Target, a Clostridium pyridoxamine 5-phosphate oxidase (possibly one domain of it): MINLDFLNKNVIGTFSTIDGDLIQTRMFQSLWVEGNKAFFCTGAKKDVFKELTKNNSVAFCTENNQSPVVSINGFVTFVEDIKYKEKAFKVLPMLEKIYTSTENPDFKVFYINIKEVKTFSFEEGPKKYTI

Starting design, a 94-residue minibinder: GKVIFKLNPSLKRFLKEGELSKKEAKKFEKALAKVQKKFGKEDPKNEDKIEKEASKDLAKRLDKAGVNVAFTMKGYKDKDGNIVVIVYPLNDAV

In silico complex, binder last:
């Protein structure tokens, strides 16, 4: 069983979404992991949110300063329980300055339900895991 | 070892070519220089604490200066035992 705990350390990477026949990417930060669910957040007014509501298939690839470099694929599910929004504010305190309240309807928390993980480090080479 | 703050290249580009005025971009750079001065001699073993406290300090300085940039920080150890804290843009995410 693959251990995904390295995603708990505020990992920075590119987050890719489907936009019609295009793939869109932008920089994102992972917030925490629970089992095979990697948690993120966004705003309802962001292009990424609109893209996710139409197609929830995504990829996240860690930036090169991270070792191992990790690429994940899966499907997004949004969560509404206030406990997740409160946890996000603790992990990334800037969110309170942006959204003011965990109850702001613009503030969205979601996870990737991870289906595939690929890792690379010079020590271990490429590896692939299906979940 | 030392704590060194650097801008991610995408954030550098945003400061030069983005929606910020030259005055706002300069205020950002001055705020980061003050963060560097405040945290630069911290013990590298305290990486997670440094990331959190430096992020809060930069956010407060930017708020006071009226500069709106969504960002995060992540530290990486270099070969010399320094912690290089890179500032990343999150404007398109949050």
């Amino acid at each position: 069983m693959i251990n995904l705990d390295f995603l708990n350390k505020n990992v920075i990477g590119t987050f890719s979404t489907i936009d019609g026949d295009l793939i869109q990417t932008r920089m994102f930060q992972s917030l925490w992991v629970e089992g095979n669910k990697a948690f993120f957040c966004t705003g309802a007014k962001k292009d990424v949110f609109k893209e996710l509501t139409k197609n929830n298939s995504v990829a996240f690839c860690t930036e090169n300063n991270q070792s191992p470099v990790v690429s994940i694929n899966g499907f997004v599910t949004f969560v509404e329980d206030i406990k997740y929004k409160e946890k996000a504010f603790k992990v990334l305190p800037m969110l309170e300055k942006i959204y003011t309240s965990t109850e702001n309807p613009d503030f969205k928390v979601f996870y990737i339900n991870i289906k595939e993980v690929k890792t690379f480090s010079f020590e271990e080479g490429p590896k692939k895991y299906t979940i | 070892g030392k704590v060194i703050f650097k801008l991610n290249p995408s954030l550098k580009r945003f400061l030069k070519e983005g929606e910020l005025s030259k005055k706002e971009a300069k205020k950002f750079e001055k705020a980061l220089a003050k963060v560097q001065k405040k945290f630069g001699k911290e013990d590298p073993k305290n990486e997670d604490k440094i990331e959190k406290e430096a992020s809060k300090d930069l956010a407060k300085r930017l708020d006071k200066a009226g500069v709106n940039v969504a960002f995060t920080m992540k530290g990486y150890k270099d070969k010399d035992g320094n912690i290089v804290v890179i500032v990343y843009p999150l404007n398109d995410a949050v």

The target's site combines strand residues I12, M27, F28, Q29, C41 and T42 with a largely hydrophobic helical patch of M94, L95, I98 and Y99. Polar residues such as K9, K46, E63, N65 and K97 complete it. All structures and binding changes here are computed estimates that no experiment has checked. Each mutant alters the binder and is compared with the template, the best design so far.

L90E puts an acid in place of a loop leucine that rests against the target's F28. Computed binding goes down sharply, and the binder can no longer be placed reliably. A carboxylate probably pays heavily for leaving water to sit beside an aromatic ring.

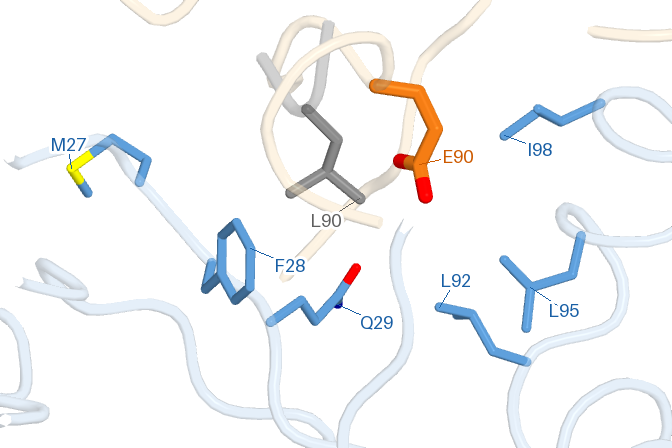
L90E near the target's F28, L95 and I98, with the old side chain gray, the new one orange and target residues blue. Throughout, dashed lines are the polar contacts of just the one model drawn; the discussion ignores those that don't recur across predictions.

K74D/L90V shortens the same leucine and reverses the charge of a strand lysine that lies against the target's I12. Computed binding drops steeply, leaving the binding mode uncertain. Both new side chains may be too short for their hydrophobic partners, but their effects cannot be separated.

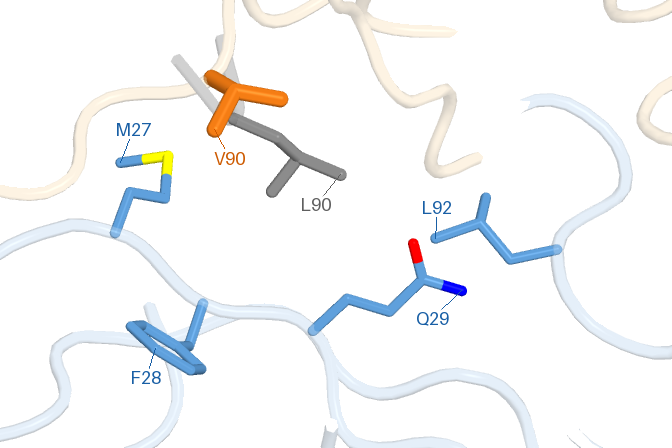
L90V, laid onto the template's pose, near the target's M27, F28 and Q29.

V69I adds a carbon to a loop valine that only grazes the target's M94. Computed binding is essentially unchanged. The isoleucine also just brushes M94, so the extra bulk seems to find little to do. The template keeps its valine.

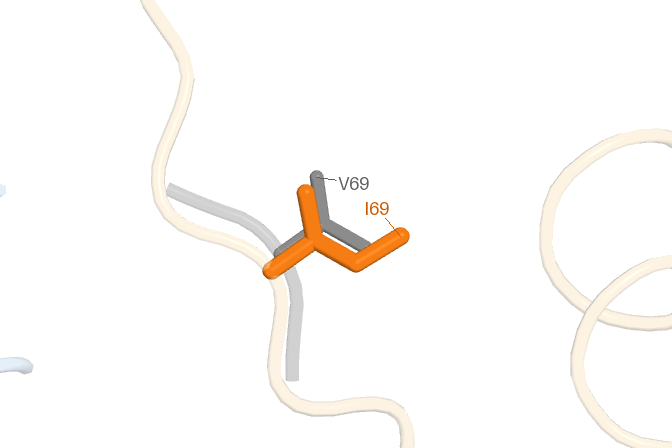
V69I, with no target residue close enough to draw.

T72Y/Y88T trades side chains between two strands. T72 touches and hydrogen-bonds to the target's Q29, while Y88 covers the target's I12 and M27 and hydrogen-bonds to its E63. Down goes computed binding, by a wide margin, and no dependable complex emerges. Crowding at 72, lost coverage at 88, or both could be responsible.

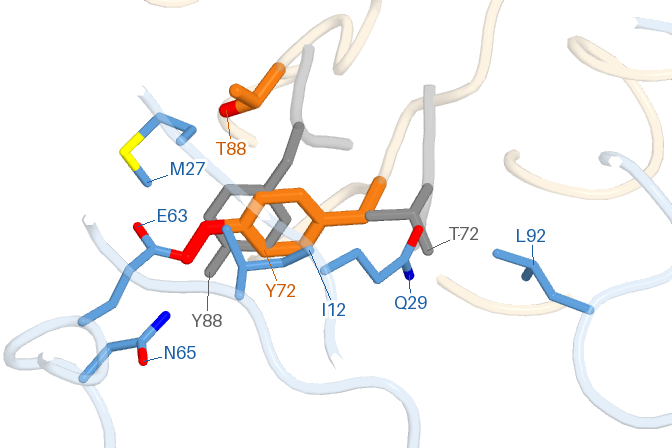
T72Y/Y88T with the target's I12, M27, Q29 and E63.

V94E changes the binder's C-terminal valine, which nestles against the target's C41, L95 and I98 and makes a backbone hydrogen bond to its Y99. Computed binding goes down. The glutamate lies against the target's D47 instead, so lost hydrophobic contact and repulsion between two acids are both likely costs.

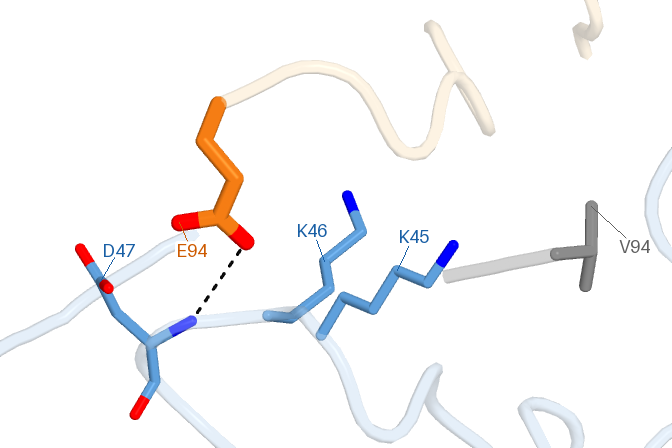
V94E near the target's K45, K46 and D47, with the template laid onto the new pose.

L90S replaces the leucine on the target's F28 with a small, neutral, polar residue. The result is a large fall in computed binding, with no trustworthy placement. Since serine is uncharged, the trouble with glutamate probably went beyond charge: both give up leucine's hydrophobic surface.

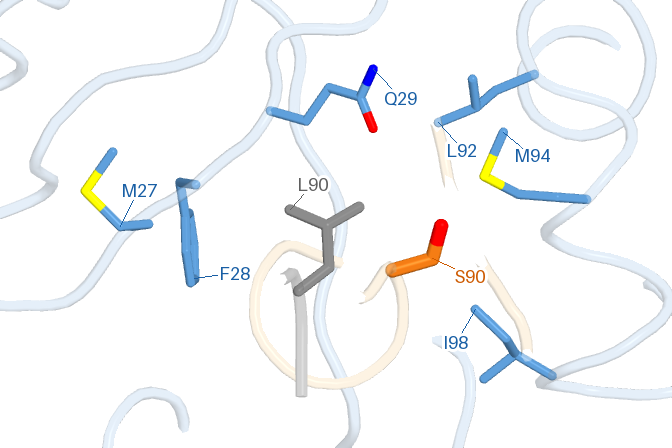
L90S near the target's F28, M94 and I98.

Y76N/Y88F alters both tyrosines that hydrogen-bond to the target's E63. Y76 also leans on the target's N65, and Y88 on its I12 and M27. Computed binding goes far down, and the model finds no convincing arrangement. Phenylalanine keeps the ring but lacks the hydroxyl, and asparagine is much shorter, so E63 may lose both partners at once.

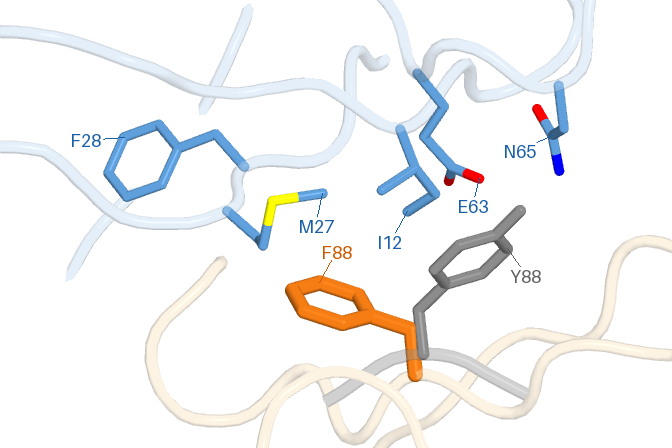
Y88F beside the target's I12, M27 and E63.

Y88R changes only the tyrosine spanning the target's I12, M27 and E63. Computed binding falls heavily, and the binder's position becomes uncertain. Arginine could in principle pair with E63, but a flexible, charged chain is probably a poor substitute for a ring over two hydrophobic residues.

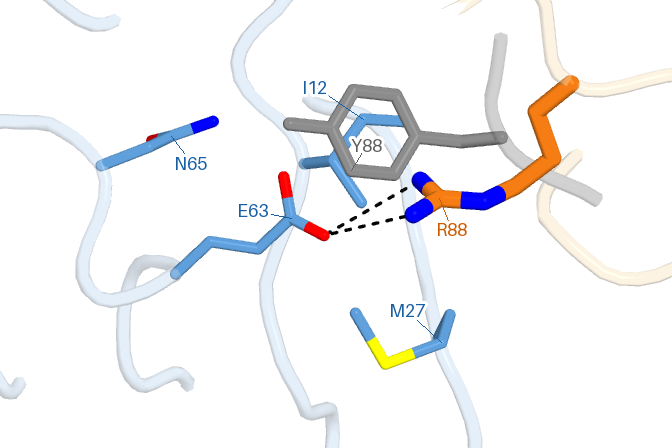
Y88R with the target's I12, M27, E63 and N65.

F71R/D92E replaces a strand phenylalanine lying on the target's M94 and lengthens a loop aspartate that touches the target's R26. A steep decline in computed binding follows, without a reliable complex. Methionine generally suits aromatic partners, which makes F71R the natural suspect, although D92E may contribute.

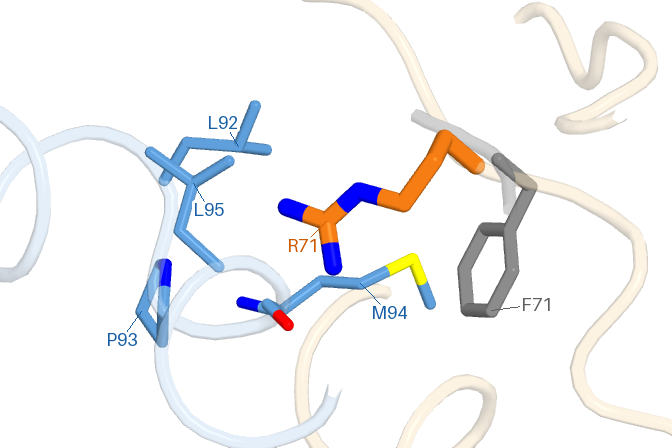
F71R, laid onto the template's pose, near the target's M94 and L95.

V69A/F71Q changes two neighbors of the target's M94: the valine that grazes it and the phenylalanine that rests on it. Computed binding goes down a long way, and the binder has no clear placement. Both mutants that remove F71 thus fare badly, which suggests the ring matters, though neither tests it alone.

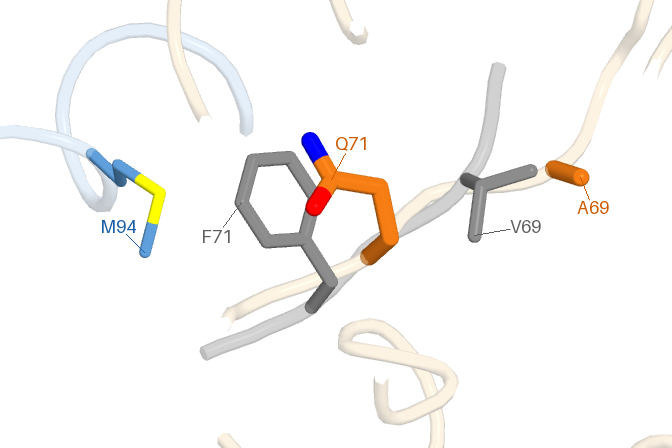
V69A/F71Q beside the target's M94.

A59S/Y76L alters a helix alanine just within reach of the target's M94, and the tyrosine that bonds to the target's E63 and contacts its N65. For this pair, computed binding goes down. S59 still skims M94, while L76 makes only glancing contact with E63 and N65. Losing the tyrosine's hydrogen bond is a plausible cause, even though the binder's N91 gains one to the target's K46.

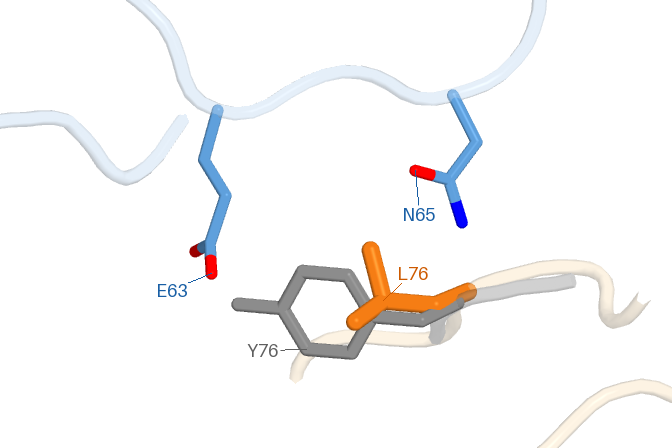
Y76L near the target's E63 and N65, with the template laid onto the new pose.

Y88I/L90I puts isoleucine in place of both the tyrosine over the target's I12, M27 and E63 and the leucine on its F28. Computed binding plunges, and no credible binding mode remains. Both positions stay hydrophobic, so shape or hydrogen bonding presumably matters too at one or both.

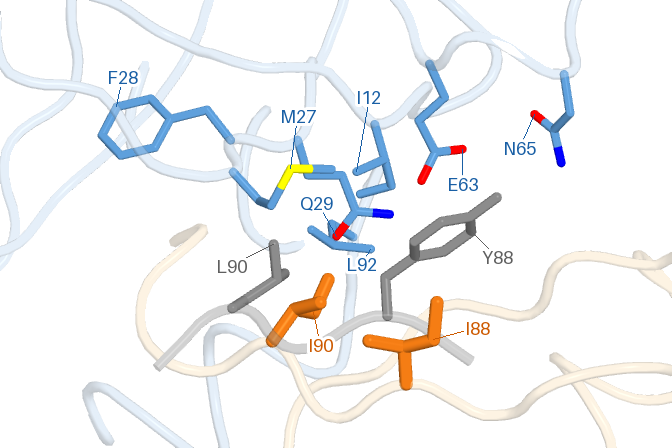
Y88I/L90I with the target's I12, M27, F28 and E63.

D80N/N91E changes two loop residues. D80 has no lasting target contact, and N91 makes a backbone hydrogen bond to the target's K46. Computed binding goes up, and this mutant becomes the template. N80 still has no steady partner, while E91 keeps the K46 bond and now lies against the target's I98. Elsewhere, the binder's D48 and K74 pick up the target's K9 and V11, respectively. Glutamate's longer chain may help, but neither mutation is tested alone.

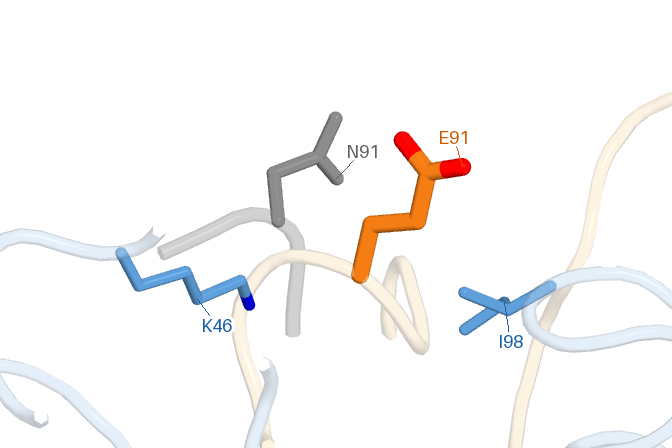
N91E beside the target's K46 and I98.

K74L/L90A acts on an interface that has shifted. In the new template, K74 touches the target's V11 and I12 and hydrogen-bonds to the backbone of its K9, while L90 sits against the target's M94, L95 and I98. Computed binding goes down sharply, with no dependable placement. Leucine's side chain cannot donate lysine's hydrogen bond, and alanine would leave much of the helical patch uncovered. Either loss could matter.

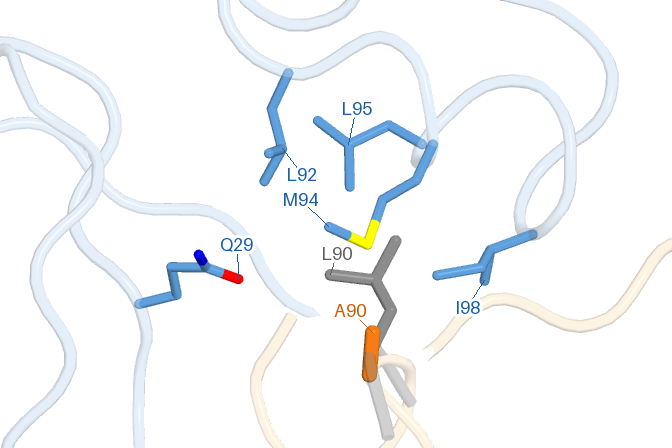
L90A near the target's M94, L95 and I98.

T72S/A93L trims the threonine that touches and hydrogen-bonds to the target's Q29, and enlarges a loop alanine whose backbone bonds to the backbone of Q29. Computed binding rises, and both mutations enter the template. Both hydrogen bonds survive. S72 gives up its packing on Q29, while L93 reaches the target's I12, M27 and Q29, and the binder's Y88 loses touch with M27. The added hydrophobic coverage is a likely benefit, and the smaller serine may make room for it, but the gain belongs to the pair.

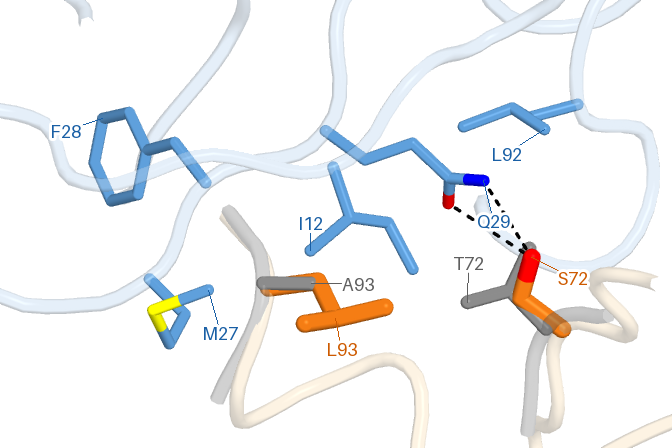
T72S/A93L with the target's I12, M27 and Q29.

P89N replaces a strand proline that has no steady contact with the target. Computed binding goes up, so N89 is carried forward. The asparagine has no steady partner either, and the contacts do not explain the gain. Removing proline frees the backbone and restores an amide hydrogen, which may help the strand position its neighbors.

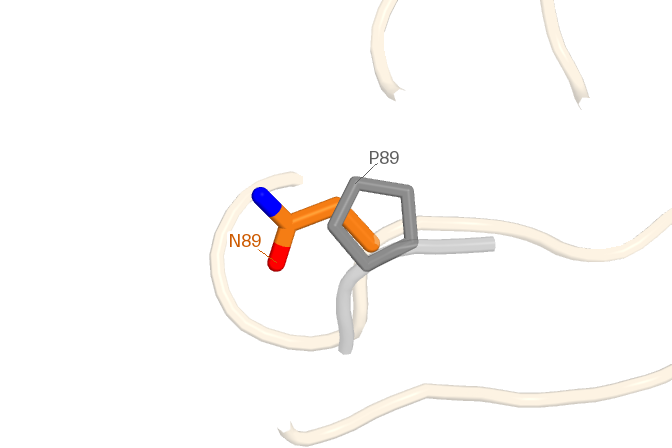
P89N, with no target residue near enough to show.

The best design overall carries T72S/D80N/P89N/N91E/A93L. Its interface is modeled with confidence, and its computed binding is far above that of the start.

Final design: GKVIFKLNPSLKRFLKEGELSKKEAKKFEKALAKVQKKFGKEDPKNEDKIEKEASKDLAKRLDKAGVNVAFSMKGYKDKNGNIVVIVYNLEDLV

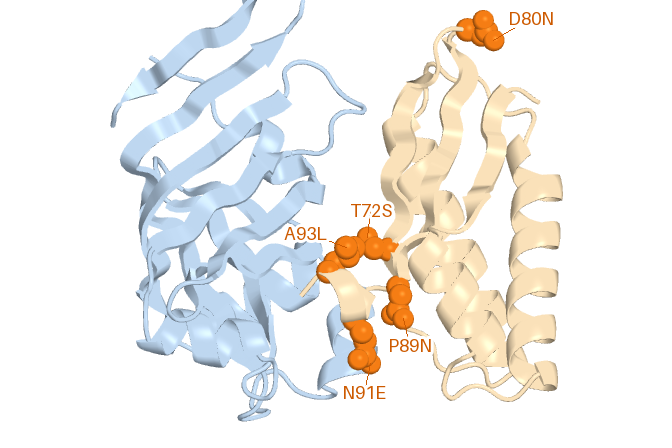
The final complex, with the target pale blue, the binder pale orange and side chains that differ from the start as orange spheres.

For this target, the predictions favor hydrophobic coverage of two patches. On the helical patch, the binder's L90 meets M94, L95 and I98, with F71 on M94 and A70 on M94 and I98. On the target's strands, the binder's Y88 covers I12, L93 covers I12 and M27, and V94 touches C41. Single mutants support leucine at 90, tyrosine at 88, a nonpolar residue at 94 and asparagine over proline at 89. The other preferences rest on paired mutations or modeled contacts.

Around these patches, the predictions favor matched polar groups: a small hydroxyl residue at 72 for the target's Q29, tyrosine at 76 for its E63, and lysine at 74 for the backbone of its K9. The binder's E91 and V94 make backbone hydrogen bonds to the target's K46, and its D48 and D63 form salt bridges with the target's K9 and K97, respectively. The predictions argue against charged or small polar side chains at the hydrophobic anchors, against an acid near the target's D47, and against assuming that any hydrophobic residue can stand in for another.